# Editing a nanobody against an actinomycete STAS domain-containing protein

The target is a STAS domain-containing protein from Actinomycetes: MSEPFPPPQAELCSVRRERQAVRLRGDIDLVNAAEIADRLVAEVEAGAWHLDLSEVDYCGVAGLRALLAACDALRARGGTLRLTCSPSVLRALEICELNRAGLELVAADPAGGEEAGW

The starting binder is a nanobody, numbered sequentially along its chain: QVQLVESGGGLVQTGDSLRLSCAASGRTDRILTMGWFRQAPGKERELVAAITTIGGKTYYADFAKGRFTISRDNAKNMLYLRMSSLKPEDTAVYYCAASRTTSGMDDAEAYKYWGQGTQVTVSS

Modelled complex:
């Protein structure tokens, strides 16, 4: 029985294209940020304009750089990148005081409606 | 579950200054924009000024530029509107509002949370 490649670092964060959006789940940090950046830039160049980060549990500084690479790629084409952000991504953006032209932020809705009306 | 409570309204004379305050409480960690809107009798609610919670980017309605200043104290979750050179046409109920997005800063429909309002009356 042959073994597949070792799990790629992208298993820390899955990436799926869903129409004009790209959904990420998991962690983005130094070990996978370059691969994530390349993928997001490619998706933006292929027409995506929305990154759904609502299920991103951790985003380090390298992860923020990957998101900014996608933002810059879309801005070069005249567009604005929308980020739907988990609390962890929002904290990272806040700590770095990030204010980049061509970036729109949306706070993710609470999963499962746990905060709704209670 | 965000509560917004305005204060600082009242009756003033033309030319006076006034500072409105808005205290935000509850689950404020997801608020990305805060703003002041106003509504005069028989008119639609209109943006006065807005500010983002990350990066502090401001937006002002044309009538407010040069006379009004929006600011925020992140540590206290307070939003302020300093109004100077007040005119009778500034008479309105002023509302504090909050949004979970940085887009549509001038669009009342983008704001999910609203205070009860504070009356500002400017006499001749």

Every structure and binding outcome described here is a computational prediction, not a measurement.

Variant 1. The edits are Arg30→Lys in the binder's CDR1 loop and Arg100→Lys in CDR3. Both arginines hydrogen-bond to the backbone of target Ala108. Arg30 also rests against target Pro87 and Ala107, while Arg100 pairs backbones with Ala107 and forms a salt bridge with Asp109. The pair is predicted to impair binding. Lys30 loses Pro87, and Lys100 loses the bond to Ala108. Lysine preserves charge but lacks arginine's broad hydrogen-bonding group, which may matter at either position.

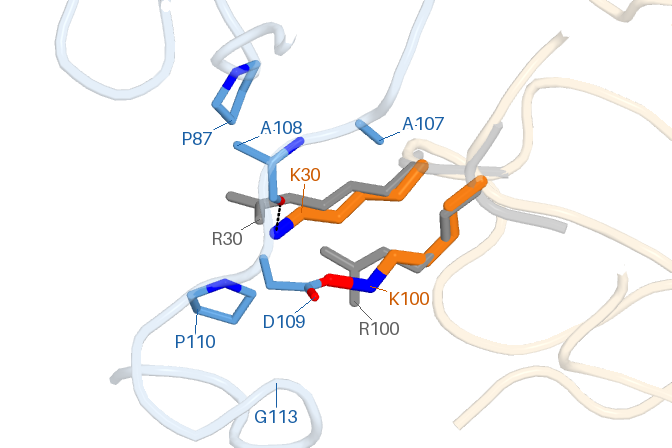
Arg30→Lys and Arg100→Lys near target Pro87, Ala107, Ala108 and Asp109, with old side chains gray, new ones orange and target residues blue. Here and below, any dashes link polar atoms that lie close in one sampled model; the text counts only contacts that most of the models share.

Variant 2. Ile54→Asn in CDR2 comes with Thr102→Leu in CDR3. Ile54 lies against target Leu93 and Glu94, and Thr102 touches target Leu105 and hydrogen-bonds to its backbone. Together the edits are predicted to be strongly deleterious. The nanobody has no reliable placement, so new contacts cannot be read. Losing either a hydrophobic side chain or a hydroxyl could be responsible.

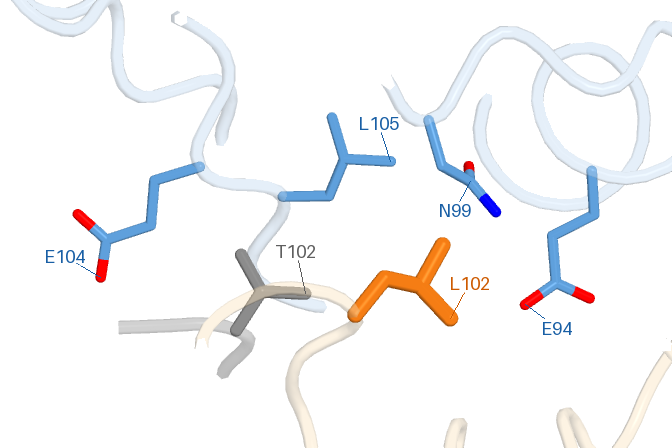
Thr102→Leu with target Glu94, Asn99, Glu104 and Leu105.

Variant 3. Thr101→Leu and Ser103→Gln both alter CDR3. Thr101 hydrogen-bonds to the backbone of target Leu105 and touches Val106, while Ser103 sits against target Glu104. This combination is predicted to impair binding severely. The binding geometry becomes uncertain. Either larger side chain might crowd the loop where it follows the target's strand.

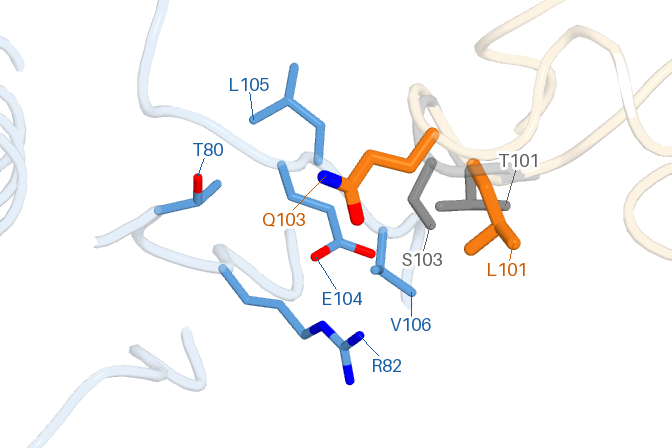
Thr101→Leu and Ser103→Gln beside target Arg82, Glu104, Leu105 and Val106.

Variant 4. Arg27→Asn changes a CDR1 residue with no consistent target contact. The edit is predicted to be neutral and is not kept. Asn27 is equally unengaged, suggesting that the charge here matters little in this pose.

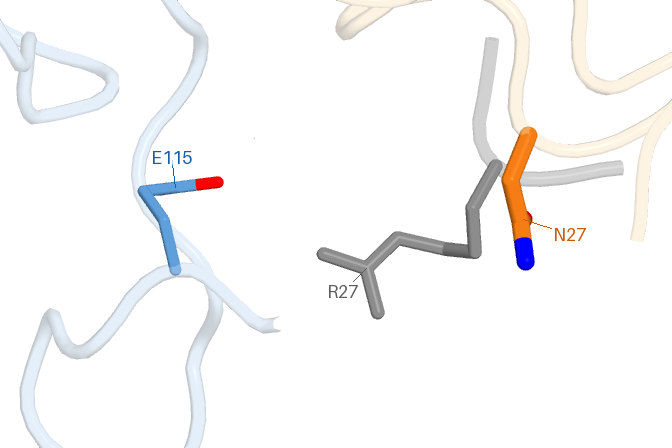
Arg27→Asn with target Glu115.

Variant 5. Arg30→Ile is paired with Ile54→Pro, replacing the residue beside target Pro87, Ala107 and Ala108 and the one against Leu93 and Glu94. The predicted effect is deleterious. No dependable complex emerges. Isoleucine lacks arginine's hydrogen-bond donors, and proline constrains the backbone, but their effects cannot be separated.

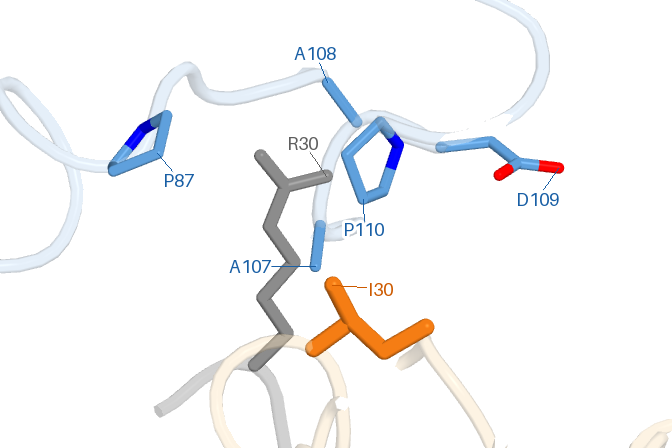
Arg30→Ile near target Pro87, Ala107, Ala108 and Asp109.

Variant 6. Asp29→Leu replaces a CDR1 residue that only grazes target Leu90. Predicted binding is essentially unchanged, and the parent sequence stays. Leu29 reaches target Pro87, a reasonable nonpolar partner, but that contact apparently adds little.

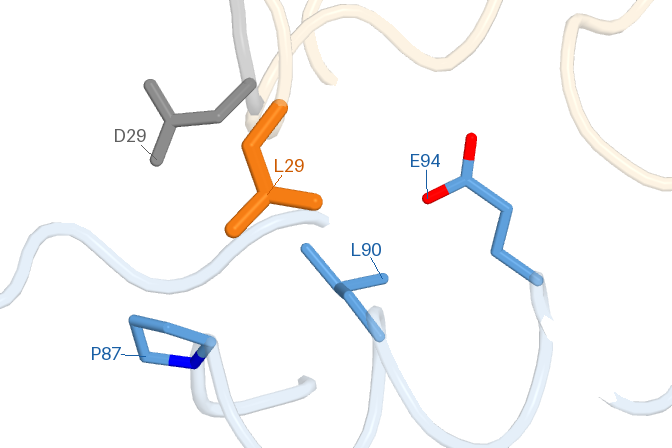
Asp29→Leu near target Pro87, Leu90 and Glu94.

Variant 7. Ile54→Val shortens by one carbon the side chain lying against target Leu93 and Glu94. The edit is predicted to be strongly deleterious. The nanobody can no longer be placed with confidence. Such sensitivity suggests that isoleucine's full reach is needed against this target helix, and may help explain variants 2 and 5.

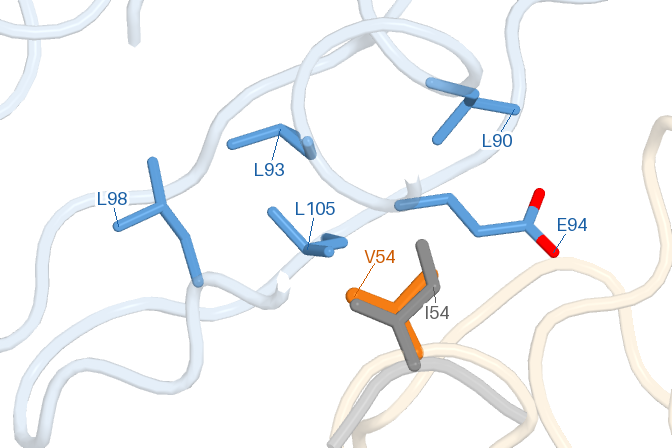
Ile54→Val among target Leu90, Leu93, Glu94 and Leu98.

Variant 8. Ser103→Gly removes the CDR3 side chain touching target Glu104. This is predicted to improve binding, and the variant becomes the parent sequence. Gly103 makes only slight contact with Glu104. Less bulk or greater backbone freedom may let the neighboring threonines settle against the target's strand.

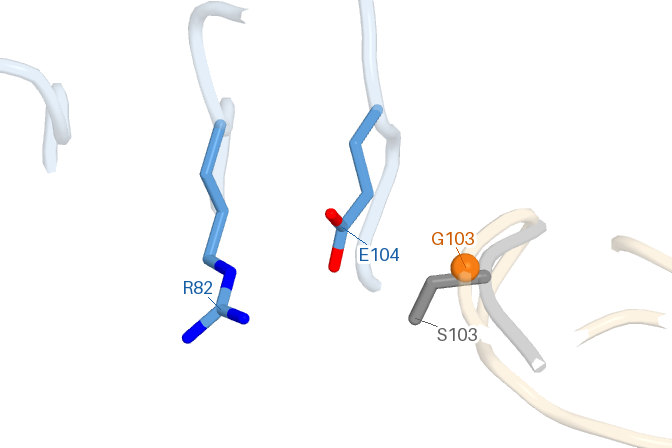
Ser103→Gly beside target Arg82 and Glu104.

Variant 9. Gly103→Arg puts a long, positive side chain where glycine just brushes target Glu104. The edit is predicted to impair binding, so glycine stays. Arg103 forms a salt bridge with Glu104 but also presses against target Arg82. Repulsion between like charges, or the loss of glycine's flexibility, probably outweighs the new bridge.

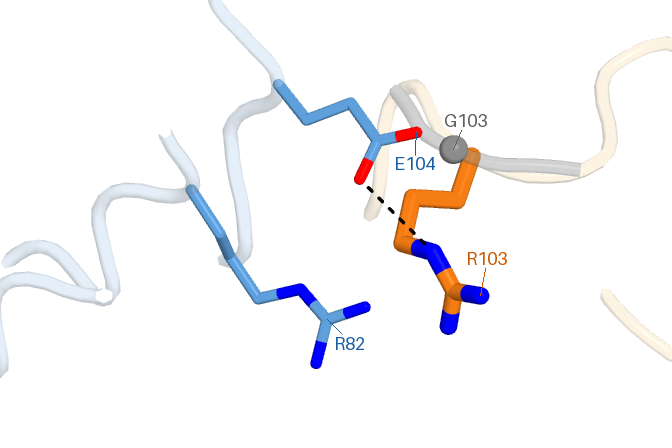
Gly103→Arg beside target Arg82 and Glu104.

Variant 10. Asp29→Leu returns, now with Lys57→Thr in CDR2. The old residues lightly touch target Leu90 and Asn99, respectively. The pair is predicted to be beneficial, and both edits enter the parent sequence. Leu29 meets target Pro110, while Thr57 still only grazes Asn99. Binder Arg30 gains contact with target Leu90 and a salt bridge with Glu94, and binder Arg100 gains a hydrogen bond to the backbone of target Ala107. These indirect gains may explain the result. Leu29 alone was neutral in an earlier background, but neither edit is isolated in this one.

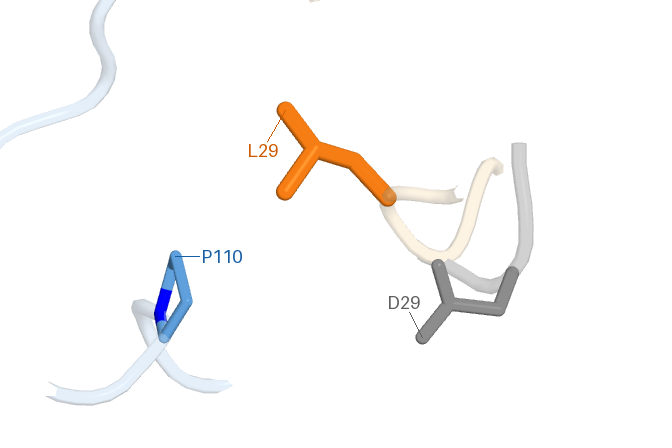
Asp29→Leu near target Pro110, with the old binder overlaid on the new pose.

Variant 11. Arg30→Lys is now made alone, where arginine touches target Leu90 and Ala107 and forms the salt bridge with Glu94. It is predicted to be neutral and is not adopted. Lys30 loses Ala107 but retains Leu90 and the bridge, so it seems an adequate substitute. This casts some suspicion on Arg100→Lys in variant 1, although residue 30 had different partners then.

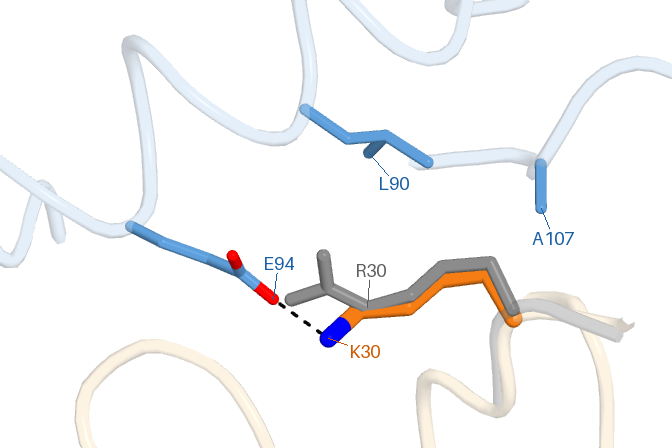
Arg30→Lys with target Leu90, Glu94 and Ala107.

Variant 12. Gly55→Leu adds a side chain where CDR2 skims target Glu97, Leu98 and Asn99. The edit is predicted to impair binding greatly. Leu55 contacts Leu98 and Asn99, and binder Thr101 gains a hydrogen bond to target Glu104. However, binder Arg30 loses target Leu90 and Glu94, and binder Arg100 loses its packing against target Ala107. The added bulk probably unseats the other loops.

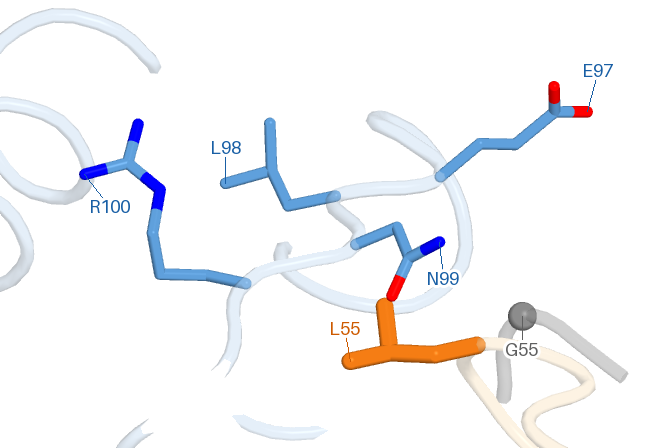
Gly55→Leu beside target Glu97, Leu98, Asn99 and Arg100.

Variant 13. Gly26→Val alters a CDR1 position that makes no lasting contact with the target. The prediction is neutral, leaving the parent sequence as it is. Val26 also finds no partner, which probably explains the tolerance.

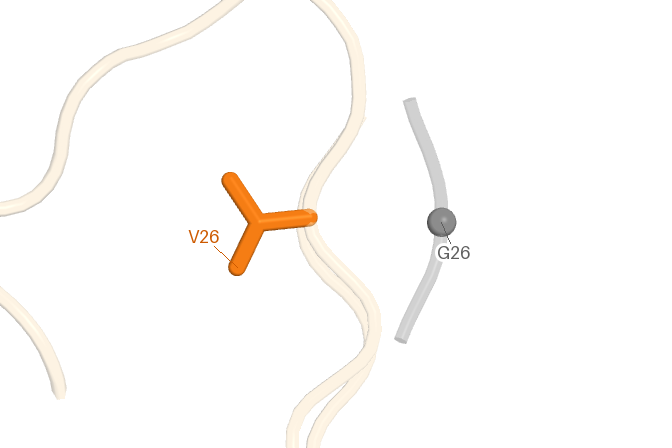
Gly26→Val, with the old binder overlaid on the new pose and no target residue near enough to draw.

Variant 14. Arg30→Gly is combined with Thr57→Ile. Arg30 touches target Leu90 and Ala107 and pairs with Glu94, while Thr57 is at the fringe of target Asn99. The edits are predicted to improve binding, and both join the parent sequence. The pose shifts: Gly30 lightly touches target Leu90, Ala107 and Trp118, and Ile57 sits against Asn99. Binder Leu29 reaches target Trp118, and binder Ile54 adds contact with target Glu97 and a hydrogen bond from its own backbone to Asn99. Binder Arg100 loses the extra bond to target Ala107 gained in variant 10. A closer CDR2 fit may outweigh that loss and the missing salt bridge, though neither edit can take sole credit.

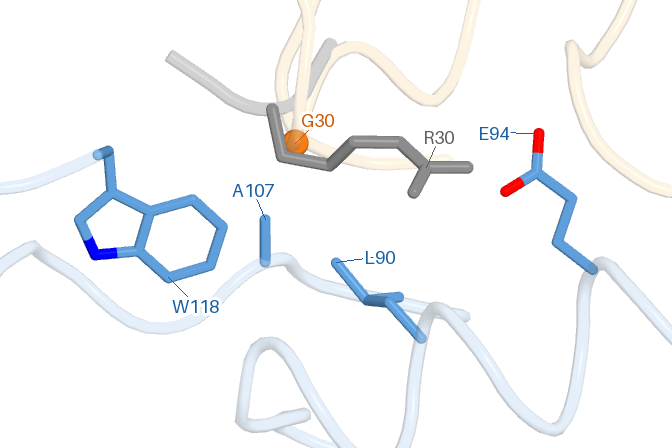
Arg30→Gly near target Leu90, Glu94, Ala107 and Trp118.

Variant 15. Ile54→Ala trims the residue now touching target Leu93, Glu94, Glu97 and Asn99, with its backbone bonded to Asn99. A strongly deleterious effect is predicted. Ala54 only brushes target Leu98 and Asn99, and binder Arg27 loses a contact it had developed with target Trp118. As with valine, the shorter side chain probably leaves this site underfilled.

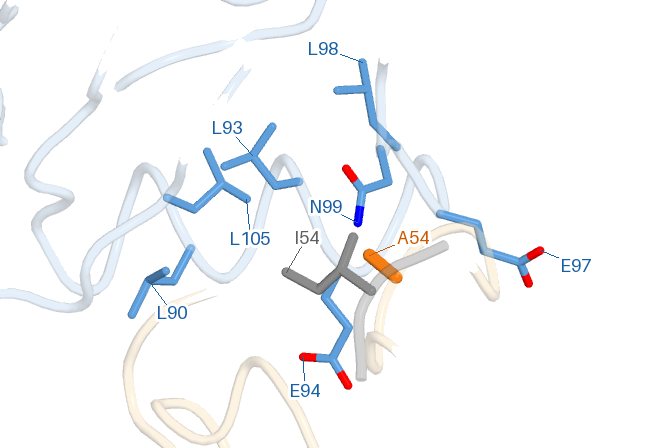
Ile54→Ala among target Leu93, Glu94, Glu97, Leu98 and Asn99.

Variant 16. Ile54→Gly is paired with Ala108→Glu in the binder's CDR3. Ile54 has the contacts just described, whereas binder Ala108 has no stable target partner. The pair is predicted to impair binding severely. Neither new residue engages the target consistently. Given the valine and alanine results, losing Ile54 is the likelier cause, although the glutamate is not tested separately.

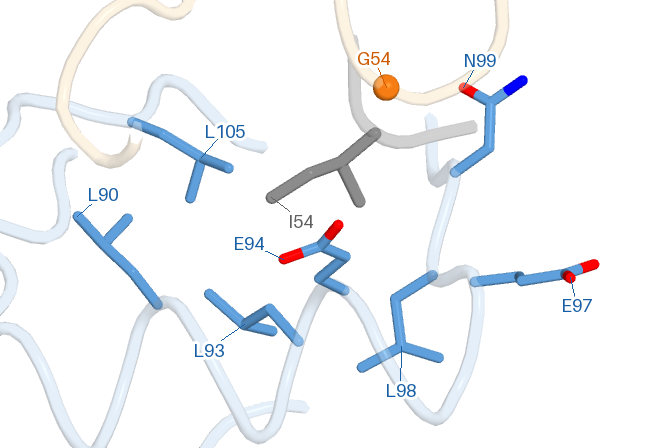
Ile54→Gly among target Leu93, Glu94, Glu97, Leu98 and Asn99.

The best design is variant 14, which differs from the start by Asp29→Leu, Arg30→Gly, Lys57→Ile and Ser103→Gly. Its interface is modelled with confidence, and it is predicted to bind far better than the starting nanobody.

Its sequence is: QVQLVESGGGLVQTGDSLRLSCAASGRTLGILTMGWFRQAPGKERELVAAITTIGGITYYADFAKGRFTISRDNAKNMLYLRMSSLKPEDTAVYYCAASRTTGGMDDAEAYKYWGQGTQVTVSS

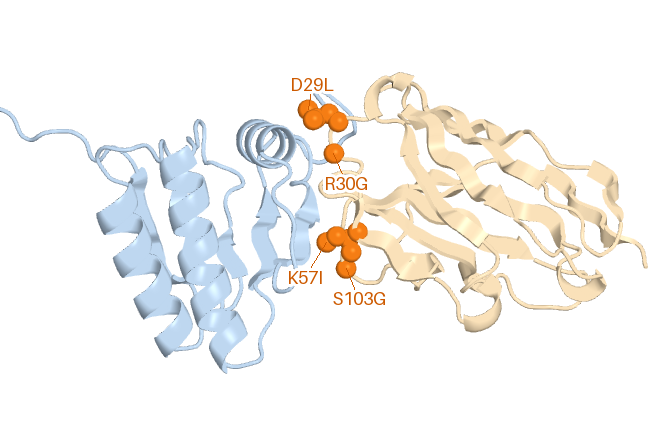
The final complex, with the target pale blue, the binder pale orange and side chains that differ from the start as orange spheres.

For this target, the predictions favor a CDR3 that hydrogen-bonds along an exposed strand. Binder Arg100 engages the backbone of target Ala107 and Ala108, while Thr101 and Thr102 bond to that of Leu105. Arginine and the small hydroxyl side chains are worth preserving, although they were only replaced in paired edits. Position 103 does best as glycine, and a long positive side chain near target Arg82 is disfavored.

In CDR2, the clearest predicted requirement is isoleucine at 54, against target Leu93, Glu94, Glu97 and Asn99; every variant replacing it fares worse. Glycine at 55 is favored over bulky leucine, while isoleucine at 57 fits against target Asn99.

In CDR1, the favored design places Leu29 against target Pro87 and Trp118, and the unedited Leu32 against target Leu90, Leu105, Val106 and Ala107. Position 30 can do without a charge, at least alongside Ile57. Position 26 tolerates valine, while Arg27, replaceable early on, ends up touching target Glu115 and Trp118. Above all, the predictions argue against shortening Ile54 or adding bulk at 55 and 103, even when that bulk makes new contacts.